Engineer: The target is a plasmid stabilization system protein from Euryarchaeota.

Target sequence: MTWEIILTPGAERDLKNLPKADGKRIVDELTGLANEPYPRSCVKKLKGHKSMPLYSYRVGQYRIIMTIEDNVMVLFIIEIGGRGKIYRKY

Starting nanobody, numbered sequentially along the chain: EVQLVESGGGVVQPGRSLRLSCAASGFSISSYGMHWVRQAPGKGLEWIGYINTAGRAFYNPSLKSLVTISRDDSTNTLYLQMNSLRAEDTAIYYCAKHAEPNPTIIFVGELGYWGKGTLVTVSS

Here is the predicted structure of the unmutated complex.
């Protein structure tokens, strides 16, 4: 019923580099997302990634990049960063 | 008391398959989430996958078609099946016990107990 959220080592480093309050907010938001019955409706699909669809989730000034594995109900967090950095990369 | 011992590594040819084992002692393997991670020479940790207490497996999206995680509760052993091996799969492979039974969010870089690893070399 509940989705699993898994952070890559890179995403963990991204989170640790943020101010503690921002990191806590992101963790709280991801926990809420994991409890959504349809997390896909809460995230934005990024264009240009047909072979491995990527999605973004907004938390204030930050963007959280993830993949979604519906069959096993997993959100795999790849990167966390400010909107400018994410825009240039994705 | 908690001990994890990986085995099954070695030299294999590209395109072949290999199954790694992780023998656990000091706890029941079904009572915690269990992970496989690897580290290629000169690189950081790469998470392979996770099997939860209910026996559901979750995989790194870049590897999901190439790997399968299973466990045998009667022998307290975790397995990693790897197929279509490539040179870039050369790494030390570790199993790890999750610190908490029911995590909401899994932080792969901060796992509780680690094995000592088994080396897999994919070479032609």
């Amino acid at each position: 019923m509940t989705w699993e959220i898994i952070l890559t080592p890179g995403a963990e480093r991204d989170l640790k580099n943020l101010p503690k309050a921002d990191g806590k907010r992101i963790v709280d938001e991801l926990t809420g997302l994991a409890n959504e019955p349809y997390p896909r409706s809460c995230v934005k699909k990024l264009k240009g990634h047909k072979s491995m669809p990527l999605y973004s989730y907004r938390v204030g000034q930050y963007r959280i990049i993830m993949t979604i594995e519906d069959n096993v109900m997993v959100l795999f967090i790849i990167e966390i960063g400010g909107r400018g950095k994410i825009y240039r990369k994705y | 008391e908690v001990q994890l011992v990986e085995s099954g590594g070695g030299v294999v040819q590209p395109g072949r398959s290999l199954r790694l084992s992780c023998a656990a002692s000091g706890f029941s393997i079904s009572s915690y989430g269990m992970h496989w991670v690897r580290q290629a020479p000169g690189k950081g940790l790469e998470w392979i996958g996770y099997i939860n207490t209910a026996g559901r497996a979750f995989y790194n999206p870049s590897l999901k078609s190439l790997v399968t995680i299973s466990r045998d509760d009667s022998t307290n052993t975790l397995y990693l099946q790897m197929n279509s091996l490539r040179a870039e799969d050369t790494a030390i492979y570790y199993c790890a016990k999750h610190a908490e039974p029911n995590p909401t969010i899994i932080f792969v870089g901060e796992l509780g107990y680690w094995g000592k690893g088994t080396l897999v070399t994919v070479s032609s």

Analyst: Every structure and every effect on binding described here comes from computation rather than measurement.

Engineer: What does F58E, in the binder's CDR2, do?

Analyst: It is predicted to diminish binding. Phe58 rests against the target's Glu4, Val72 and Val74, whereas the mutant cannot be placed reliably on the target. A plausible cause is the new negative charge beside a surface that already carries acidic residues. The starting design remains the current lead.

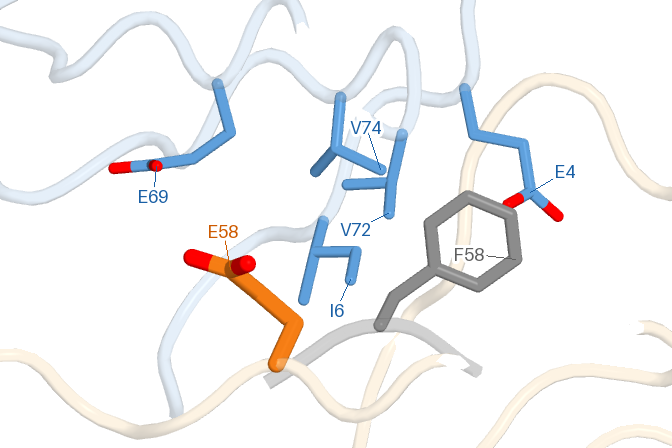
F58E is shown with the old side chain in gray, the new one in orange, and target residues Glu4, Ile6, Glu69, Val72 and Val74 in blue. Each close-up shows one of several predicted models, with close polar atoms joined by dashes; only those that persist from model to model count as bonds in the text.

Engineer: How about T104W, in CDR3?

Analyst: Predicted affinity is lower. Thr104 only grazes Glu4 and Ile5 on a target strand, and with tryptophan no dependable complex emerges. The large ring may be hard to accommodate so close to that strand.

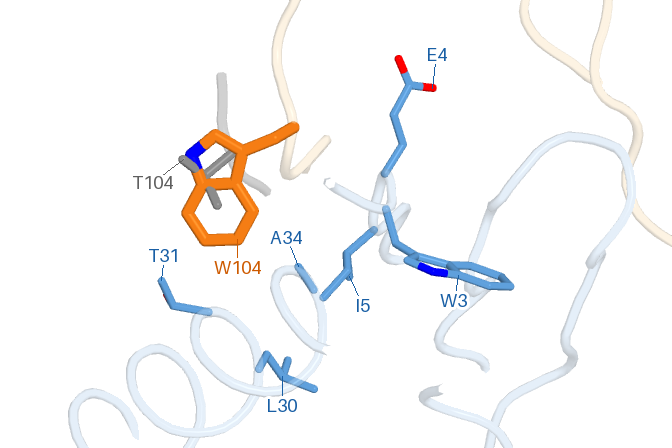
T104W is shown with target residues Trp3, Glu4, Ile5, Leu30, Thr31 and Ala34.

Engineer: And F107H, further along that loop?

Analyst: That substitution is computed to be unfavorable. Phe107 lies against the target's Leu7, Glu12 and Leu15, spanning a strand and a helix. The mutant's binding mode is uncertain, but a smaller, more polar ring is probably a poorer partner for two leucines.

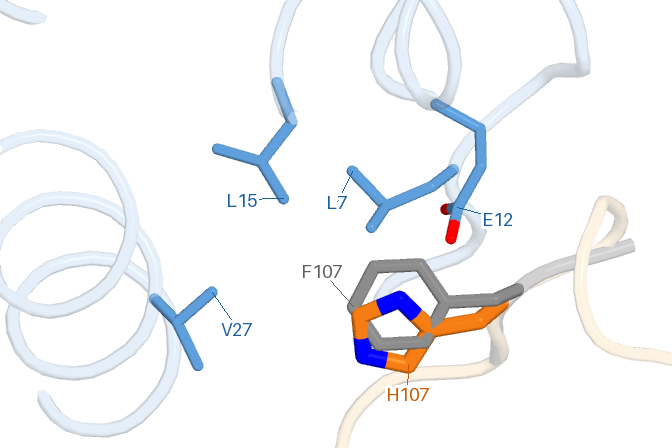
F107H appears beside target residues Leu7, Glu12, Leu15 and Val27.

Engineer: What happens with E110M, also in CDR3?

Analyst: It is expected to reduce affinity. Glu110 forms a salt bridge with target Lys16, although it also sits near the like charge of target Glu12. Methionine removes both the attraction and the repulsion, and leaves no well-defined complex. This charged helix face may prefer a polar partner.

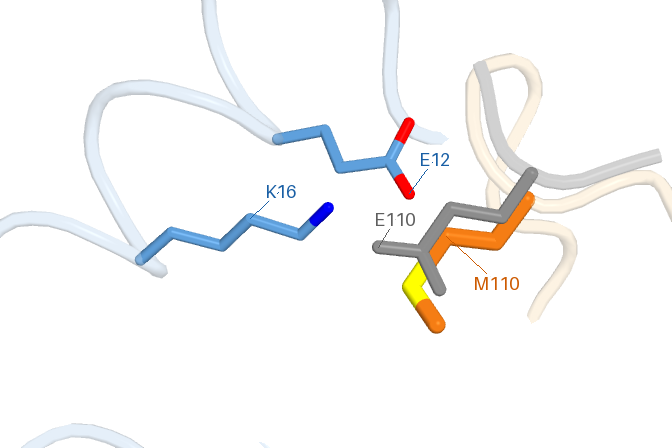
E110M is drawn with target residues Glu12 and Lys16.

Engineer: How does the CDR3 substitution V108T fare?

Analyst: Predicted affinity is about the same, so the current lead stays. Val108 touches target Pro9 and hydrogen-bonds through its backbone to target Glu12. Threonine keeps that bond and trades the Pro9 contact for a hydrogen bond to the target's Leu7 backbone. In the binder's framework, Asn60 loses contact with target Phe76, and Pro61 with target Thr67. Gains and losses seem to cancel.

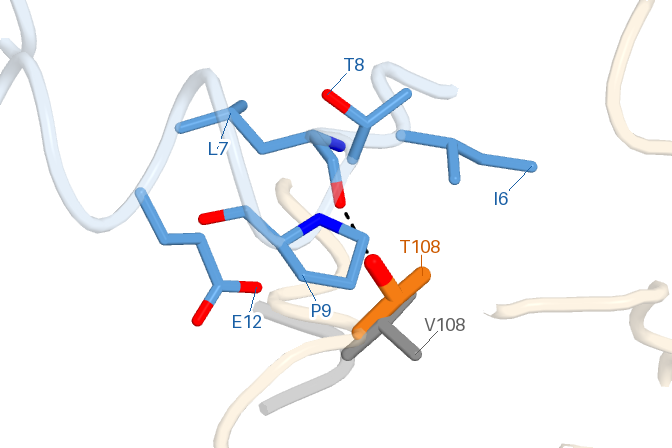
V108T is shown with target residues Ile6, Leu7, Thr8, Pro9 and Glu12.

Engineer: What about I105D, in the same loop?

Analyst: It is predicted to diminish binding sharply. Ile105 makes a hydrophobic contact with target Ile5, and the aspartate mutant has no trustworthy placement. Burying a carboxylate against a nonpolar surface would strip away its water with little in return, which likely explains the loss.

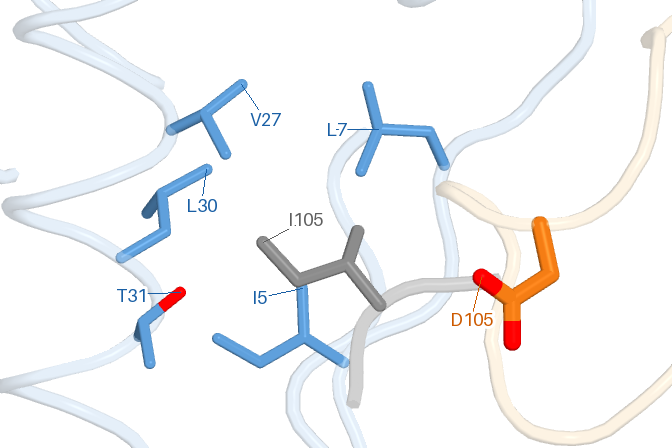
I105D is laid onto the earlier design's pose, among target residues Ile5, Leu7, Val27, Leu30 and Thr31.

Engineer: Back at binder position 104, what does T104Y do?

Analyst: It is computed to be unfavorable. Threonine's light touch on target Glu4 and Ile5 gives way to a complex too uncertain to interpret. Tyrosine and tryptophan both fall short here, suggesting that the position suits large aromatic rings poorly.

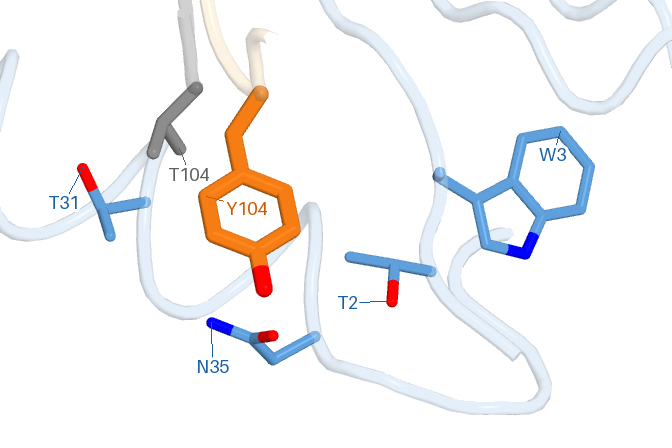
T104Y appears with target residues Thr2, Trp3, Thr31 and Asn35.

Engineer: And Y50H, in CDR2?

Analyst: Predicted affinity is much higher, and this mutant becomes the current lead. Tyr50 has no consistent contact with the target, but His50 hydrogen-bonds to target Glu4 and rests against Ile6 on the same strand. The binder's Phe58 adds contacts with target Glu69 and Phe76, and its Ile106 reaches target Glu4. The compact imidazole apparently puts a hydrogen-bond donor where the glutamate can use it, and may let neighboring residues settle closer.

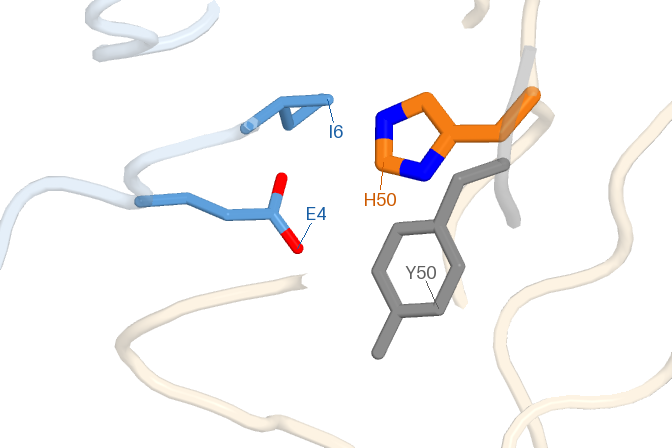
Y50H is shown with target residues Glu4 and Ile6.

Engineer: With His50 carried forward, what does I105V do?

Analyst: It is expected to reduce affinity greatly. In the current lead, Ile105 sits against target Ile5 and Thr31. Valine, one carbon smaller, only brushes those two and the target's Leu7 and Leu30, while binder Ile106 loses its contact with target Glu4. Being hydrophobic seems insufficient here without the reach to fill the space.

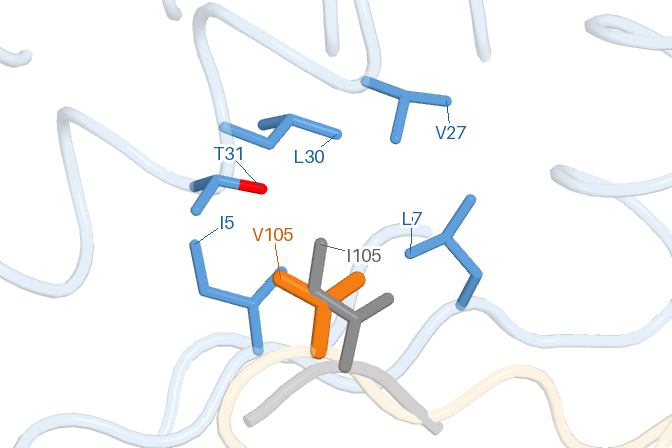
I105V is drawn among target residues Ile5, Leu7, Val27, Leu30 and Thr31.

Engineer: How about V108W?

Analyst: This one is predicted to diminish binding. Tryptophan keeps valine's contact with target Pro9 and adds a hydrogen bond from its backbone to target Glu12. Elsewhere, binder Asn52 gains a hydrogen bond and packing with target Glu4, but the binder's His50 loses its bond to that residue and Ile106 its contact. Binder Ile105 also parts from target Thr31. The extra bulk may shift the rest of the interface.

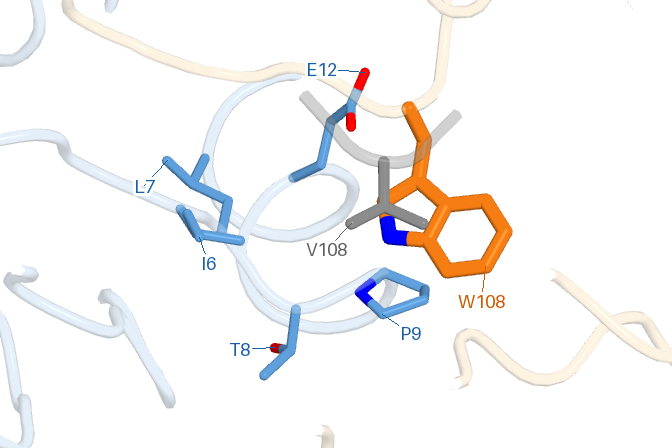
V108W appears with target residues Ile6, Leu7, Thr8, Pro9 and Glu12.

Engineer: Returning to CDR2, what happens with F58G?

Analyst: It is expected to enhance affinity, and joins Y50H in the current lead. Phe58 contacts target Ile6, Glu69, Val72, Val74 and Phe76, whereas glycine merely skims Val72. Those local losses do not explain a gain. However, binder His50 now nestles against target Glu4, and binder Asn52 hydrogen-bonds to it, so removing the ring may let CDR2 seat better. That suggests the trouble with F58E lies in its charge more than in the missing ring.

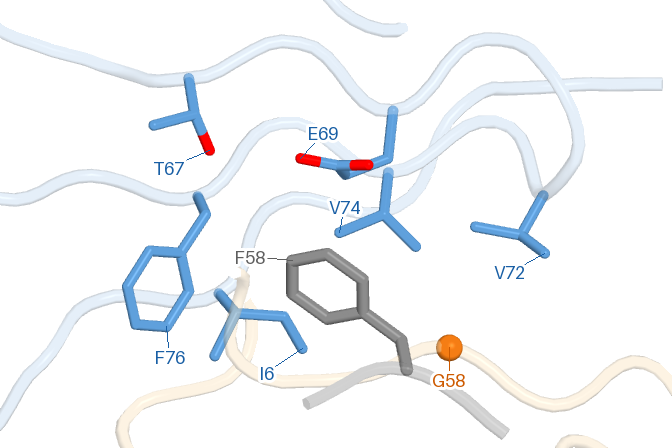
F58G is shown with target residues Ile6, Thr67, Glu69, Val72, Val74 and Phe76.

Engineer: On the Y50H/F58G background, how does I105Y fare?

Analyst: Predicted affinity is far lower. Ile105 here touches target Ile5, Val27 and Thr31. Tyrosine keeps these, adds the target's Leu7 and Leu30, and hydrogen-bonds to the Val27 and Thr31 backbones and the Thr31 side chain. Yet binder His50 and Asn52 lose their new contacts with target Glu4, and binder Arg56 no longer leans on target Val72. The ring may gain its local contacts by displacing CDR2.

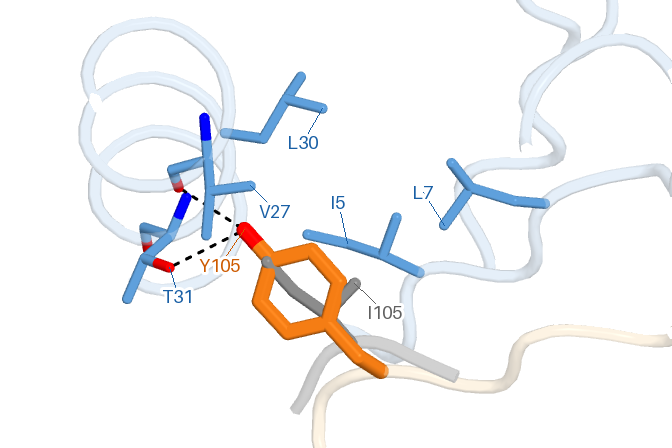
I105Y is drawn among target residues Ile5, Leu7, Val27, Leu30 and Thr31.

Engineer: And I105R?

Analyst: It is computed to be strongly unfavorable. Where isoleucine fits against target Ile5, Val27 and Thr31, arginine yields no reliable arrangement. Smaller, larger and charged replacements all do badly, which points to a mostly nonpolar site that is selective about shape.

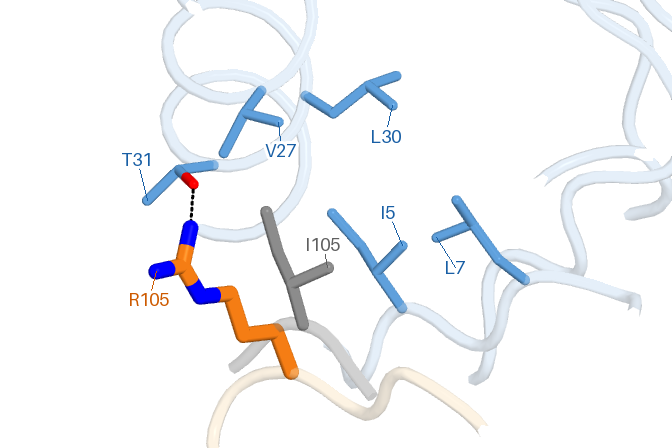
I105R appears with target residues Ile5, Leu7, Val27, Leu30 and Thr31.

Engineer: What does R56F, in CDR2, do?

Analyst: The substitution is expected to reduce affinity. Arg56 lies along target Val72, which phenylalanine hardly reaches. Binder His50 loses its packing against target Glu4, binder Asn52 its hydrogen bond there, and binder Ile105 its contact with target Ile5. A long, flexible side chain probably follows this target loop better than a rigid ring.

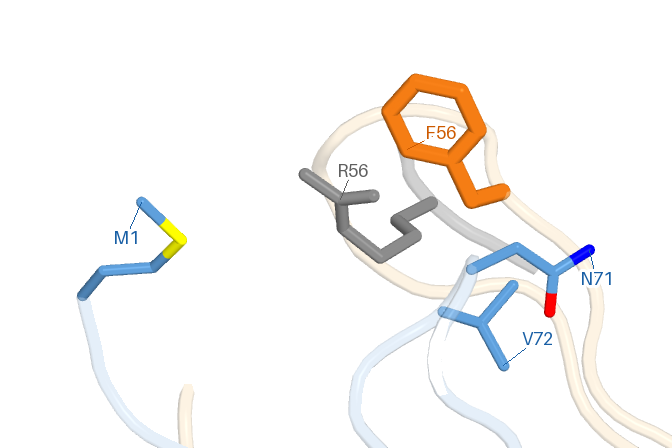
R56F is shown with target residues Met1, Asn71 and Val72.

Engineer: How about G109P, in CDR3?

Analyst: It is predicted to diminish binding severely. The Gly109 backbone hydrogen-bonds to target Glu12, and with proline the binder finds no convincing position. Proline has no amide hydrogen to donate and also restricts the backbone, either of which could account for the result.

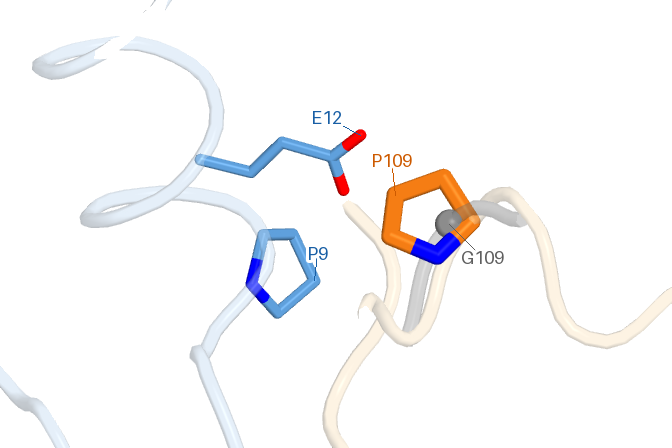
G109P is drawn beside target residues Pro9 and Glu12.

Engineer: What about V108I, next door?

Analyst: Predicted affinity is much lower. In the current lead, Val108 makes a backbone-to-backbone hydrogen bond with target Leu7 and touches target Pro9. Isoleucine contacts the target's Ile6 and Pro9 but loses that bond. The binder also loses His50's packing and Asn52's hydrogen bond at target Glu4, and Arg56's packing at target Val72. The added carbon may disturb the backbone pairing, though the contacts do not explain why the penalty exceeds that of tryptophan in an earlier lead.

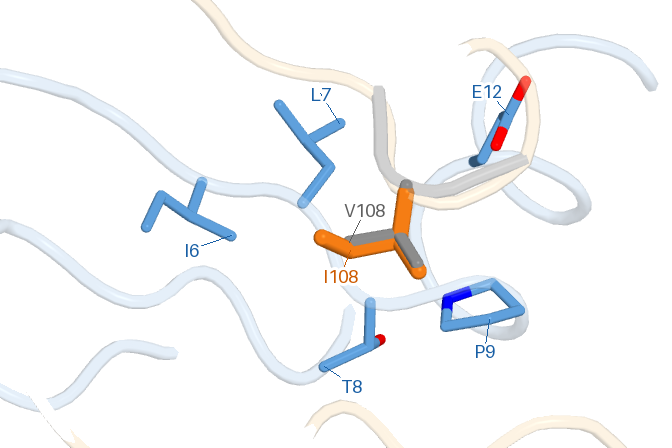
V108I appears with target residues Ile6, Leu7, Thr8, Pro9 and Glu12.

Engineer: And G109L?

Analyst: It is predicted to boost binding, so the current lead becomes Y50H/F58G/G109L. Leucine preserves glycine's backbone hydrogen bond to target Glu12 and adds side-chain contacts with that residue and target Pro9. Binder Glu110 also settles against Glu12, although binder His50 loses its packing with target Glu4, and binder Phe107 with target Leu15. The likely benefit is covering the start of the target helix while keeping the amide hydrogen that proline lacks.

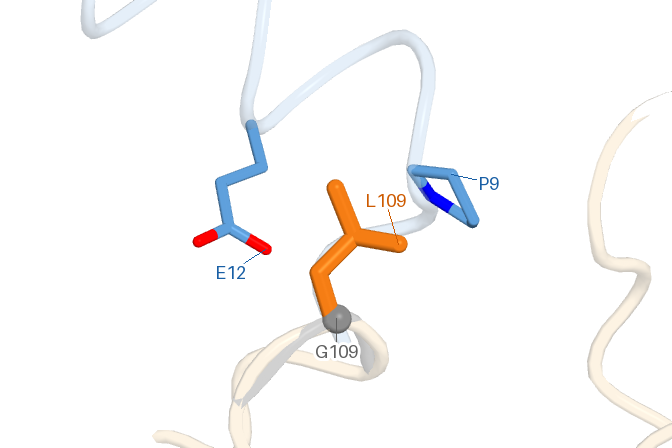
G109L is shown beside target residues Pro9 and Glu12.

Engineer: With Leu109 in the binder, what does E110H do?

Analyst: Predicted affinity is essentially unchanged, and the current lead keeps Glu110. Histidine gives up the salt bridge to target Lys16 and the packing against target Glu12, but replaces the repulsion from Glu12 with a hydrogen bond. Binder Ile105 also picks up target Leu7. Taken with E110M, this suggests that another polar contact can stand in for the salt bridge.

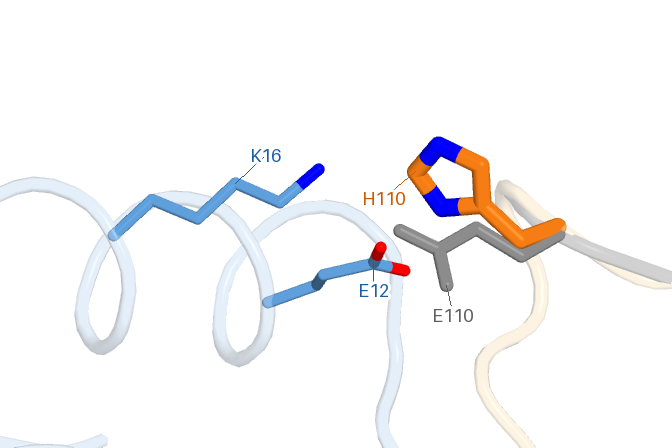
E110H is drawn with target residues Glu12 and Lys16.

Engineer: Which design comes out best overall?

Analyst: Y50H/F58G/G109L does, with a predicted affinity far higher than the starting design's and a confidently modelled interface.

Its sequence is: EVQLVESGGGVVQPGRSLRLSCAASGFSISSYGMHWVRQAPGKGLEWIGHINTAGRAGYNPSLKSLVTISRDDSTNTLYLQMNSLRAEDTAIYYCAKHAEPNPTIIFVLELGYWGKGTLVTVSS

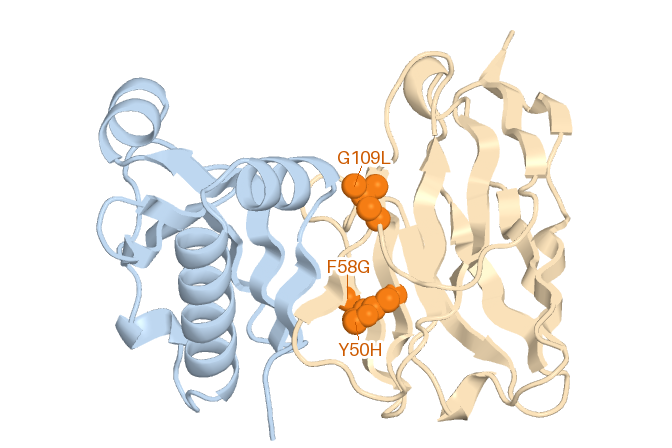
The whole final complex is shown with the target in pale blue, the binder in pale orange, and the side chains that differ from the start as orange spheres.

Engineer: So what does this target want from a binder?

Analyst: The predictions favor a CDR3 that pairs with a target strand, with the backbones of binder Thr104, Ile106 and Val108 bonding to target Ile5 or Leu7. Along that stretch of the binder they favor isoleucine at 105, phenylalanine at 107, and a small branched residue, valine or threonine, at 108. Facing the target helix, they prefer leucine at 109 and a polar partner, glutamate or histidine, at 110.

In CDR2 they favor His50 and Asn52 as hydrogen-bond partners for target Glu4, Arg56 against target Val72, and glycine at 58. The binder's framework Trp47, Asn60 and Pro61 cover target Phe76, and its Lys64 pairs with target Glu69, though no mutant tests these positions.

The predictions disfavor large aromatics at binder positions 104 and 108, isoleucine at 108, a change of size or charge at 105, histidine at 107, proline at 109, methionine at 110, phenylalanine at 56 and glutamate at 58. Overall, they favor side chains that let CDR2 and CDR3 sit on the target together over those that add contacts at one site at the expense of the other.